# A minibinder against a Kleczkowskavirus head-tail adaptor protein

A tryptophan offers its broad indole ring from a strand of the target, the head-tail adaptor protein of Kleczkowskavirus. The site around it mixes nonpolar, polar and charged side chains, and faces a helical minibinder of 78 residues.

Target: MANILDETIEAEAVPVDVLRQSAGAYVHGEWVPGVETPETITATVQPVTGKELRDMEEGVRNEARFSLWTRSAIATDEFVIYGGSKYRVMTSIPRPEGGFTKAILGLTNS

Starting binder: SNWIYEAIFAGLQTLIRRLARTDRRGFKRYIRRFIRRAEEQFMSESVAQQLIDLLDGFSFSDSIDDLIDDLQEVLDNN

Predicted starting complex, target first:
């Protein structure tokens, strides 16, 4: 069934790049570091709301900037390029009933 | 919380922010239509009416962020 979620989240989705992380490995006794591979997904991205911030722990609240909805896989500690800036996926919450994943993007300040 | 209402809210917020920038004349009409479509498929009449009441009371002299927070509160509480 085409439903209101498909018509809005999909219709408002924009392309964003996710930086996928591979694990490093030892090859013949030498460490080979993992790589960061960009993949373009479509996602609806919005500023976190005051309500969402009130529900977050203080440390997370200070770093959180955007909520993101996508049908693509997205995982905690991957990075998303949005608006020319790099953000860390702070949380990833699957919503399998609708076939979407919700993620919170935050500052990458190390 | 209710995952359907979270997804409805994601769509609602995106629409509100876009219309506030691009079509203030149609703002309430299109958002009301979205809410009525959500009512037909997923949302109780009581919840939809609460959202519509908030929308109808909104004026652009007020903050759209405050409207968005209020709408989210309704959905999160139901």
């Amino acid at each position: 069934m085409a439903n209101i979620l498909d018509e809005t989240i999909e219709a408002e989705a924009v392309p964003v790049d996710v930086l996928r992380q591979s694990a490093g490995a030892y090859v013949h006794g030498e460490w080979v570091p993992g790589v960061e591979t960009p993949e373009t997904i479509t996602a609806t991205v919005q500023p976190v709301t005051g309500k969402e911030l009130r529900d977050m722990e203080e440390g997370v609240r200070n770093e959180a900037r955007f909520s993101l909805w996508t049908r693509s896989a997205i995982a905690t500690d991957e990075f998303v390029i949005y608006g020319g800036s790099k953000y860390r996926v702070m949380t990833s919450i699957p919503r399998p009933e609708g076939g979407f994943t919700k993620a919170i993007l935050g500052l990458t300040n190390s | 919380s209710n995952w359907i209402y979270e997804a409805i809210f994601a769509g609602l917020q995106t629409l509100i922010r876009r219309l506030a920038r691009t079509d203030r004349r149609g703002f309430k009409r299109y958002i009301r239509r979205f809410i009525r479509r959500a009512e037909e498929q997923f949302m109780s009449e009581s919840v939809a009416q609460q959202l519509i009441d908030l929308l109808d009371g909104f004026s652009f002299s007020d903050s759209i962020d405050d409207l968005i927070d209020d709408l989210q509160e309704v959905l999160d509480n139901n």

All structures and outcomes here are computed predictions, and none comes from experiment. Substitutions are always in the binder, and each mutant is made from, and compared with, the best design so far.

## 1. p.Ile8Met and p.Arg37Asp

Binder Ile8 grazes target Leu5, while binder Arg37 rests on target Ile4 and forms a salt bridge with target Glu7. With both substitutions in place, predicted binding stays level. Asp37 loses the arginine's contacts, perhaps offset by binder Trp3 reaching target Phe100. Neither substitution is kept.

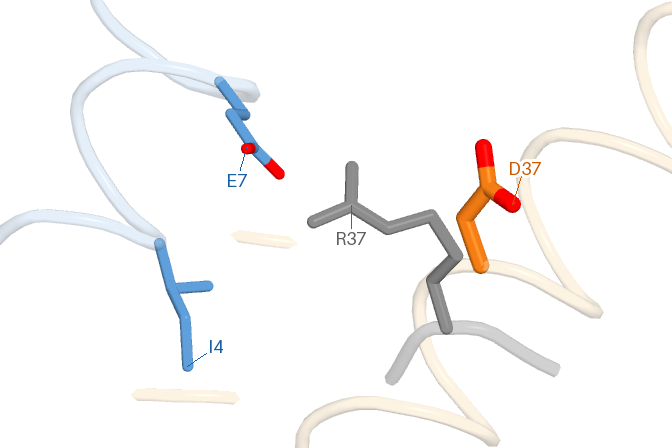
The p.Arg37Asp site with target Ile4 and Glu7, showing the old side chain in gray, the new in orange and target residues in blue. Each close-up shows one of several predicted models, with close polar atoms joined by dashes; the description keeps to bonds found in a majority of the models.

## 2. p.Arg18Met, p.Phe34Asn, p.Phe42Ile and p.Asp69Leu

Binder Arg18 pairs with target Glu12, Phe34 covers target Ile4 and Thr8, Phe42 meets target Asn3, and Asp69 hydrogen-bonds to the backbone of target Gly50. The expected effect on affinity is detrimental. No reliable bound arrangement emerges, so the cause cannot be assigned, and the set is dropped.

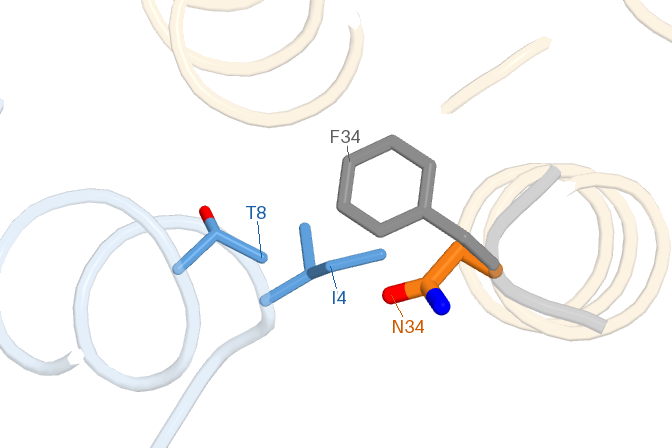
The p.Phe34Asn site, overlaid on the earlier design's pose, with target Ile4 and Thr8.

## 3. p.Ala7Tyr and p.Ala10Ser

In binder helix 1, Ala7 touches target Leu5, and Ala10 meets target Trp69 and Gln46. Modelled affinity is maintained. Tyr7 adds packing against target Ile9 and Phe100 and a hydrogen bond to target Asp6, but Ser10 lacks alanine's backbone hydrogen bond to target Gln46. The effects may cancel, and the starting design stands.

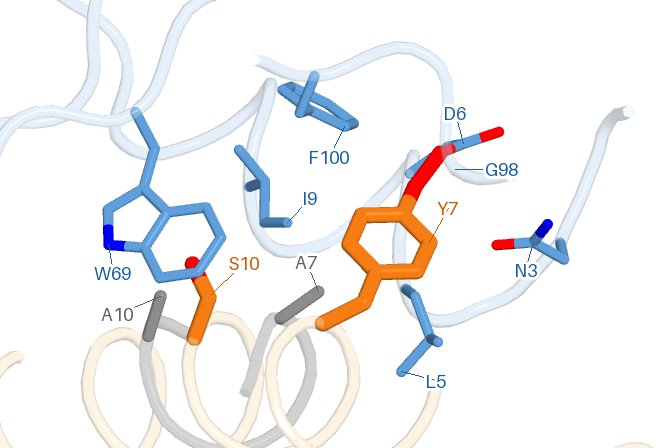
Substitutions p.Ala7Tyr and p.Ala10Ser among target Leu5, Asp6, Ile9, Trp69 and Phe100.

## 4. p.Ala7Met and p.Thr14Val

Binder Ala7 lies against target Leu5, while Thr14 touches target Glu12 and hydrogen-bonds to target Gln46. The computed verdict is a gain, and both are carried forward. Met7 spans target Leu5, Ile9, Trp69 and Phe100, and Val14 fits against target Thr8, Glu12 and Gln46. Flexible methionine plausibly suits that nonpolar patch, though neither substitution is tested alone.

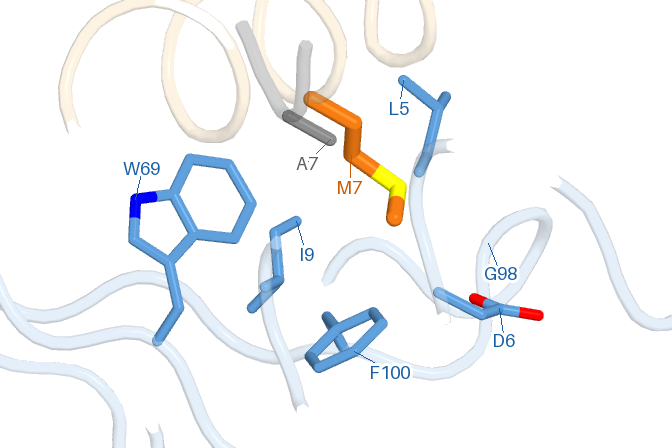
Substitution p.Ala7Met among target Leu5, Ile9, Trp69 and Phe100.

## 5. p.Glu6Ile

Binder Glu6 leans on target Trp69 and forms a salt bridge with target Arg95. The substitution is predicted to make the design bind worse. Ile6 only skims those residues and target Lys102, suggesting that this basic edge prefers a carboxylate to a branched hydrocarbon. Glutamate stays.

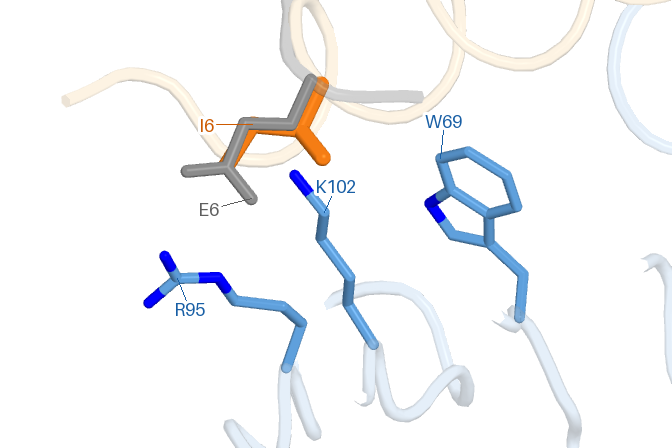
Substitution p.Glu6Ile beside target Trp69, Arg95 and Lys102.

## 6. p.Trp3Tyr and p.Gln13Thr

Binder Trp3 lies across target Arg95, Glu97 and Gly98, and Gln13 meets target Gln46. With this pair in place, predicted binding falls, and both are discarded. Tyr3 misses target Gly98, Thr13 hardly reaches target Gln46, and binder Asp69 loses its hydrogen bonds to the target backbone. The smaller side chains may lack the necessary reach.

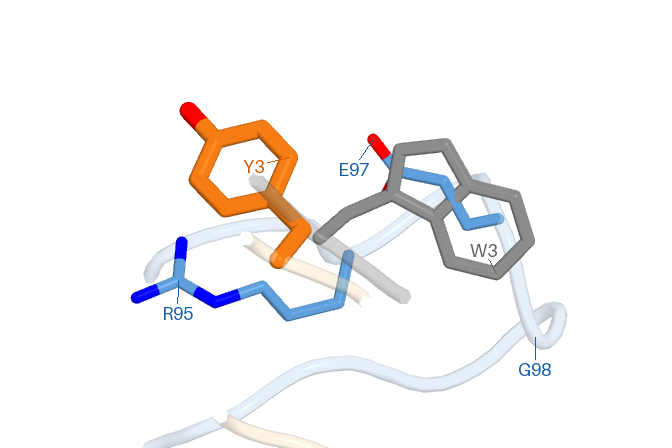
Substitution p.Trp3Tyr beside target Arg95, Glu97 and Gly98.

## 7. p.Gln13Gly

Binder Gln13, the neighbor of target Gln46, now changes alone. The expected effect on affinity is detrimental, so glutamine remains. Gly13 retains little of that contact, and binder Asp69 loses its salt bridge with target Arg54. As with threonine, lost reach is a likely cause, and glycine may also loosen the helix.

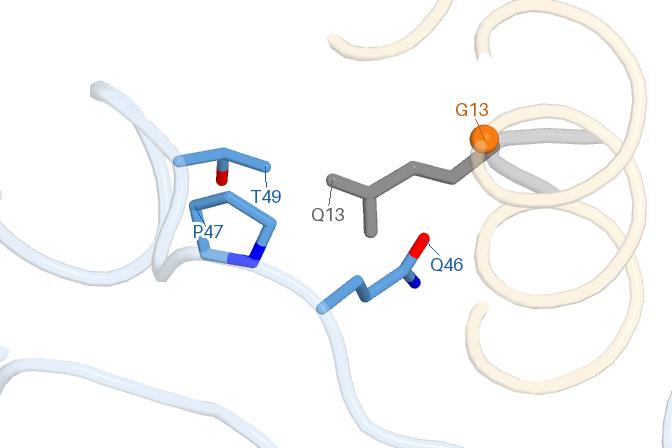
Substitution p.Gln13Gly near target Gln46, Pro47 and Thr49.

## 8. p.Gln72Trp

In binder helix 4, Gln72 hydrogen-bonds to target Thr49 and rests against target Lys51. Modelled affinity decreases, and the mutant is set aside. Trp72 keeps the lysine contact but loses the hydrogen bond, and nearby binder Asp69 sheds contacts too. A slender amide probably suits this polar surface better than a bulky ring.

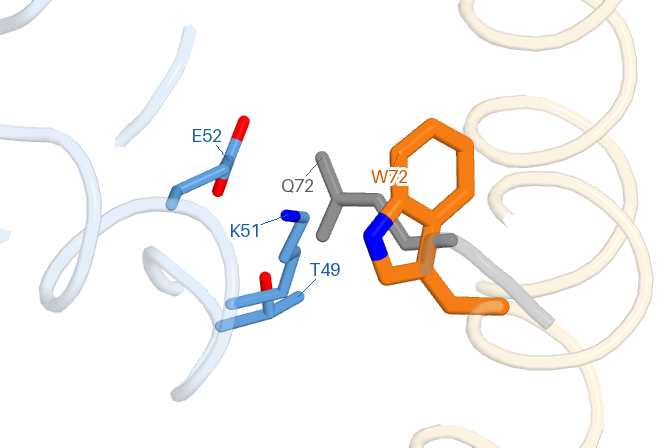
Substitution p.Gln72Trp near target Thr49, Lys51 and Glu52.

## 9. p.Ile8Val and p.Ala38Asn

Binder Ile8 now sits against target Leu5, and Ala38 brushes target Ile4. The computed verdict is a loss, and neither is retained. Asn38 settles against target Ile4, but Val8 leaves target Leu5, and binder Met7 leaves target Trp69. Thinner nonpolar packing may be responsible.

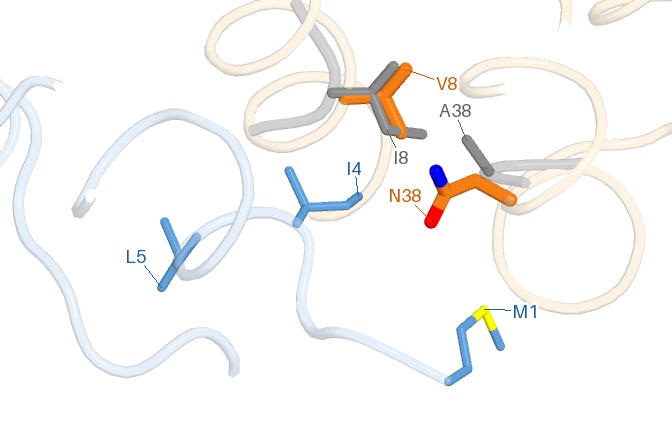
Substitutions p.Ala38Asn and p.Ile8Val near target Met1, Ile4 and Leu5.

## 10. p.Arg18Leu

Binder Arg18 forms a salt bridge with target Glu12. The mutant is predicted to bind about as well, and is not adopted. Leu18 scarcely reaches the glutamate, so the bridge appears dispensable, as ion pairs competing with water often are.

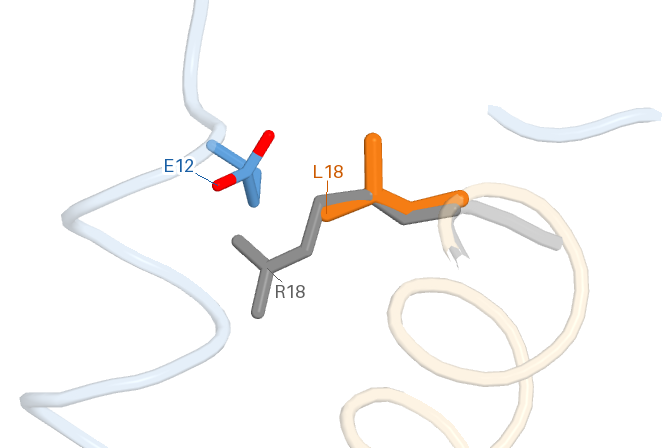
Substitution p.Arg18Leu beside target Glu12.

## 11. p.Phe9Ala

In binder helix 1, Phe9 rests on Thr49 in a target loop. With alanine in place, predicted binding rises sharply, giving a new best design so far. Ala9 makes no lasting target contact, but binder Trp3 gains target Trp69 and Phe100, and binder Phe42 gains target Leu5. Removing the ring may let the binder seat itself better elsewhere.

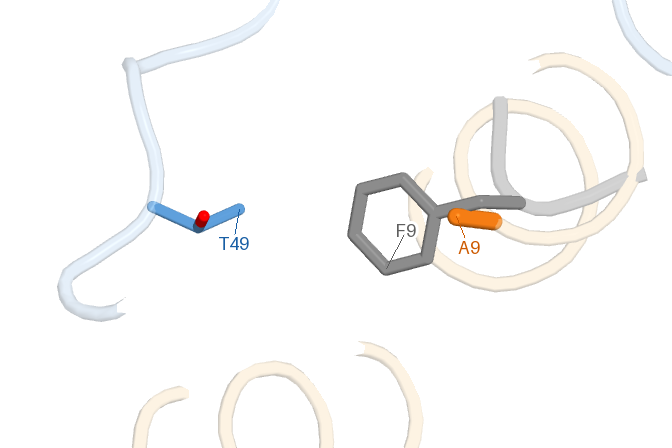
Substitution p.Phe9Ala beside target Thr49.

## 12. p.Gly11Ala and p.Leu54Ala

Binder Gly11 lightly touches target Thr8 and Ile9, while Leu54, in helix 3, is outside the interface. The expected effect on affinity is beneficial, and both are kept. Ala11 nestles against target Thr8 and may steady its own helix, although binder Trp3 loses contacts. Ala54 has no target partner, and its share is unknown.

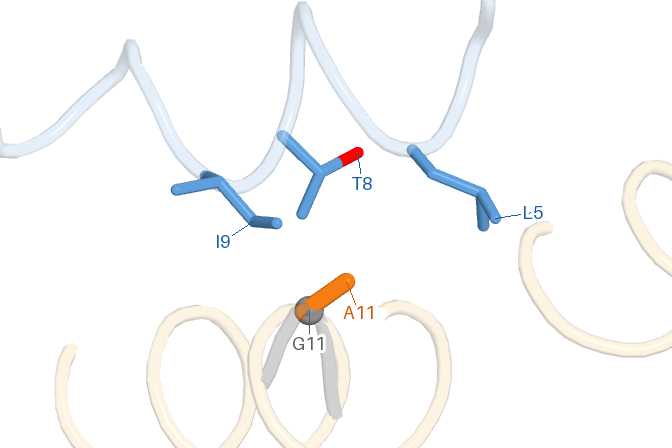
Substitution p.Gly11Ala near target Leu5, Thr8 and Ile9.

## 13. p.Ile8Trp, p.Arg17Thr, p.Arg21His and p.Ala38Arg

Binder Ile8 meets target Leu5, Arg17 lies on target Pro47, Arg21 pairs with target Glu12, and Ala38 grazes target Ile4 and Leu5. Modelled affinity decreases steeply, and all are rejected. Arg38 pairs with target Asp6, but Trp8 merely brushes it, Thr17 and His21 disengage, and binder Phe34 loses its target contacts. Bulk at positions 8 and 38 may push the target helix away.

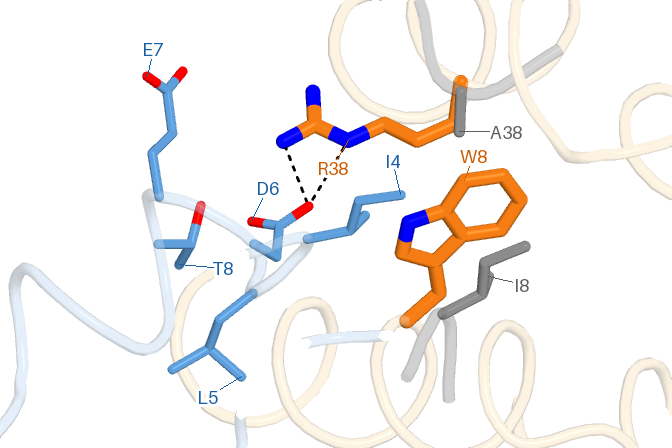
Substitutions p.Ala38Arg and p.Ile8Trp along target Ile4 to Thr8.

## 14. p.Ala11Thr and p.Glu73Trp

Binder Ala11 abuts target Thr8, and Glu73 skims target Lys51. The computed verdict is a large loss, and the pair is dropped. Thr11 still meets target Thr8, but Trp73 finds no partner, and binder Ala10, Arg21 and Phe34 each lose a contact. Branched threonine may crowd a tight junction, though the tryptophan could also contribute.

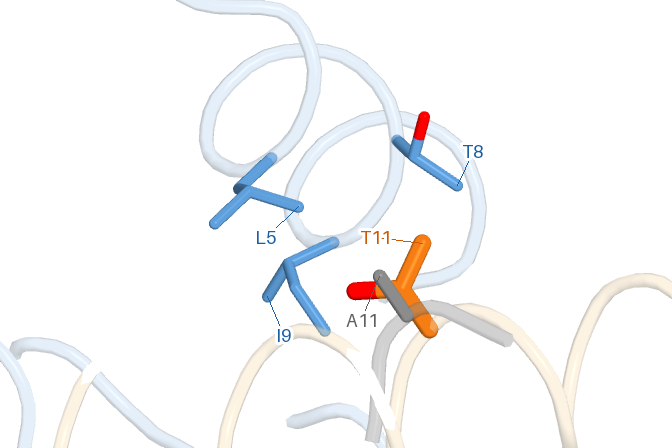
Substitution p.Ala11Thr near target Leu5, Thr8 and Ile9.

## 15. p.Ile52Leu and p.Asp65Asn

Binder Ile52 and Asp65, in helices 3 and 4, have no persistent target partners. The mutant is predicted to bind much the same, and is not kept. Both conservative replacements also stay clear of the target, which probably explains the result.

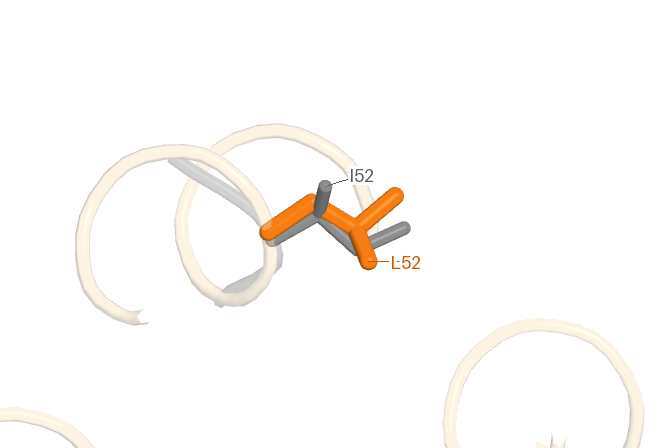
Substitution p.Ile52Leu, with no target residue near enough to draw.

## 16. p.Asn2Ser, p.Tyr5His, p.Asp23Asn and p.Arg33Glu

Binder Asn2 and Asp23 lie in loops, Tyr5 in helix 1 and Arg33 in helix 2, and none consistently touches the target. With these substitutions in place, predicted binding rises, and all are kept. The new residues also lack target partners, yet binder Trp3 regains target Trp69, Arg95 and Phe100. The effect seems indirect, and the contacts do not reveal its origin.

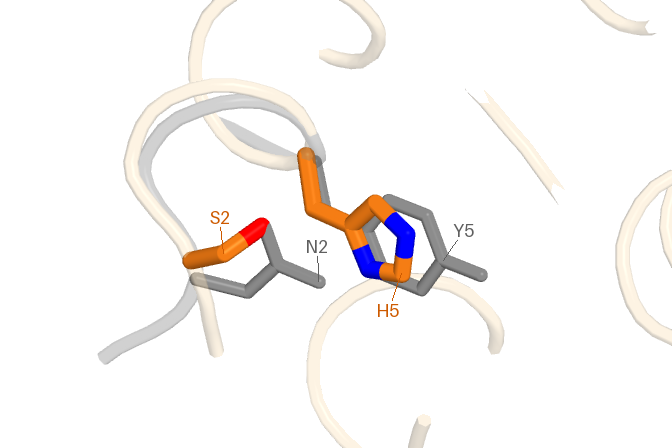
Substitutions p.Asn2Ser and p.Tyr5His, with no target residue near enough to draw.

## What the target wants

Mutant 16, which inherits the substitutions of mutants 4, 11 and 12, is the best overall and is predicted to bind far better than the starting design.

Final binder: SSWIHEMIAAALQVLIRRLARTNRRGFKRYIREFIRRAEEQFMSESVAQQLIDALDGFSFSDSIDDLIDDLQEVLDNN

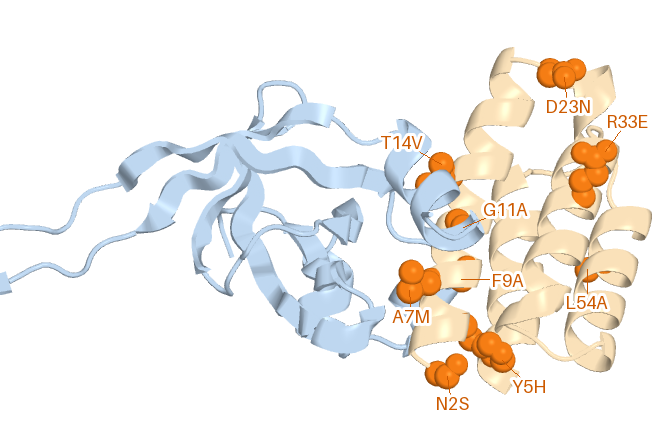
The final complex, with the target pale blue, the binder pale orange and side chains that differ from the start as orange spheres.

The predictions favor a nonpolar center on binder helix 1: tryptophan at 3 and methionine at 7 over target Trp69 and Phe100, isoleucine at 8 against target Leu5, and valine at 14 beside target Gln46. Binder phenylalanines 34 and 42 cover target Ile4 and Leu5, and alanine suits binder positions 9 and 11. Of these choices, only alanine at 9 is tested alone.

Around that center, single substitutions support keeping binder glutamines 13 and 72, and also glutamate 6, although it has no firm contact in the final model. Binder aspartates 69 and 76 complement target Arg54 and Lys51.

The predictions disfavor phenylalanine at binder position 9, short side chains at 13 and tryptophan at 72. Less certainly, because those substitutions come in groups, they also disfavor large side chains at 11 and 38.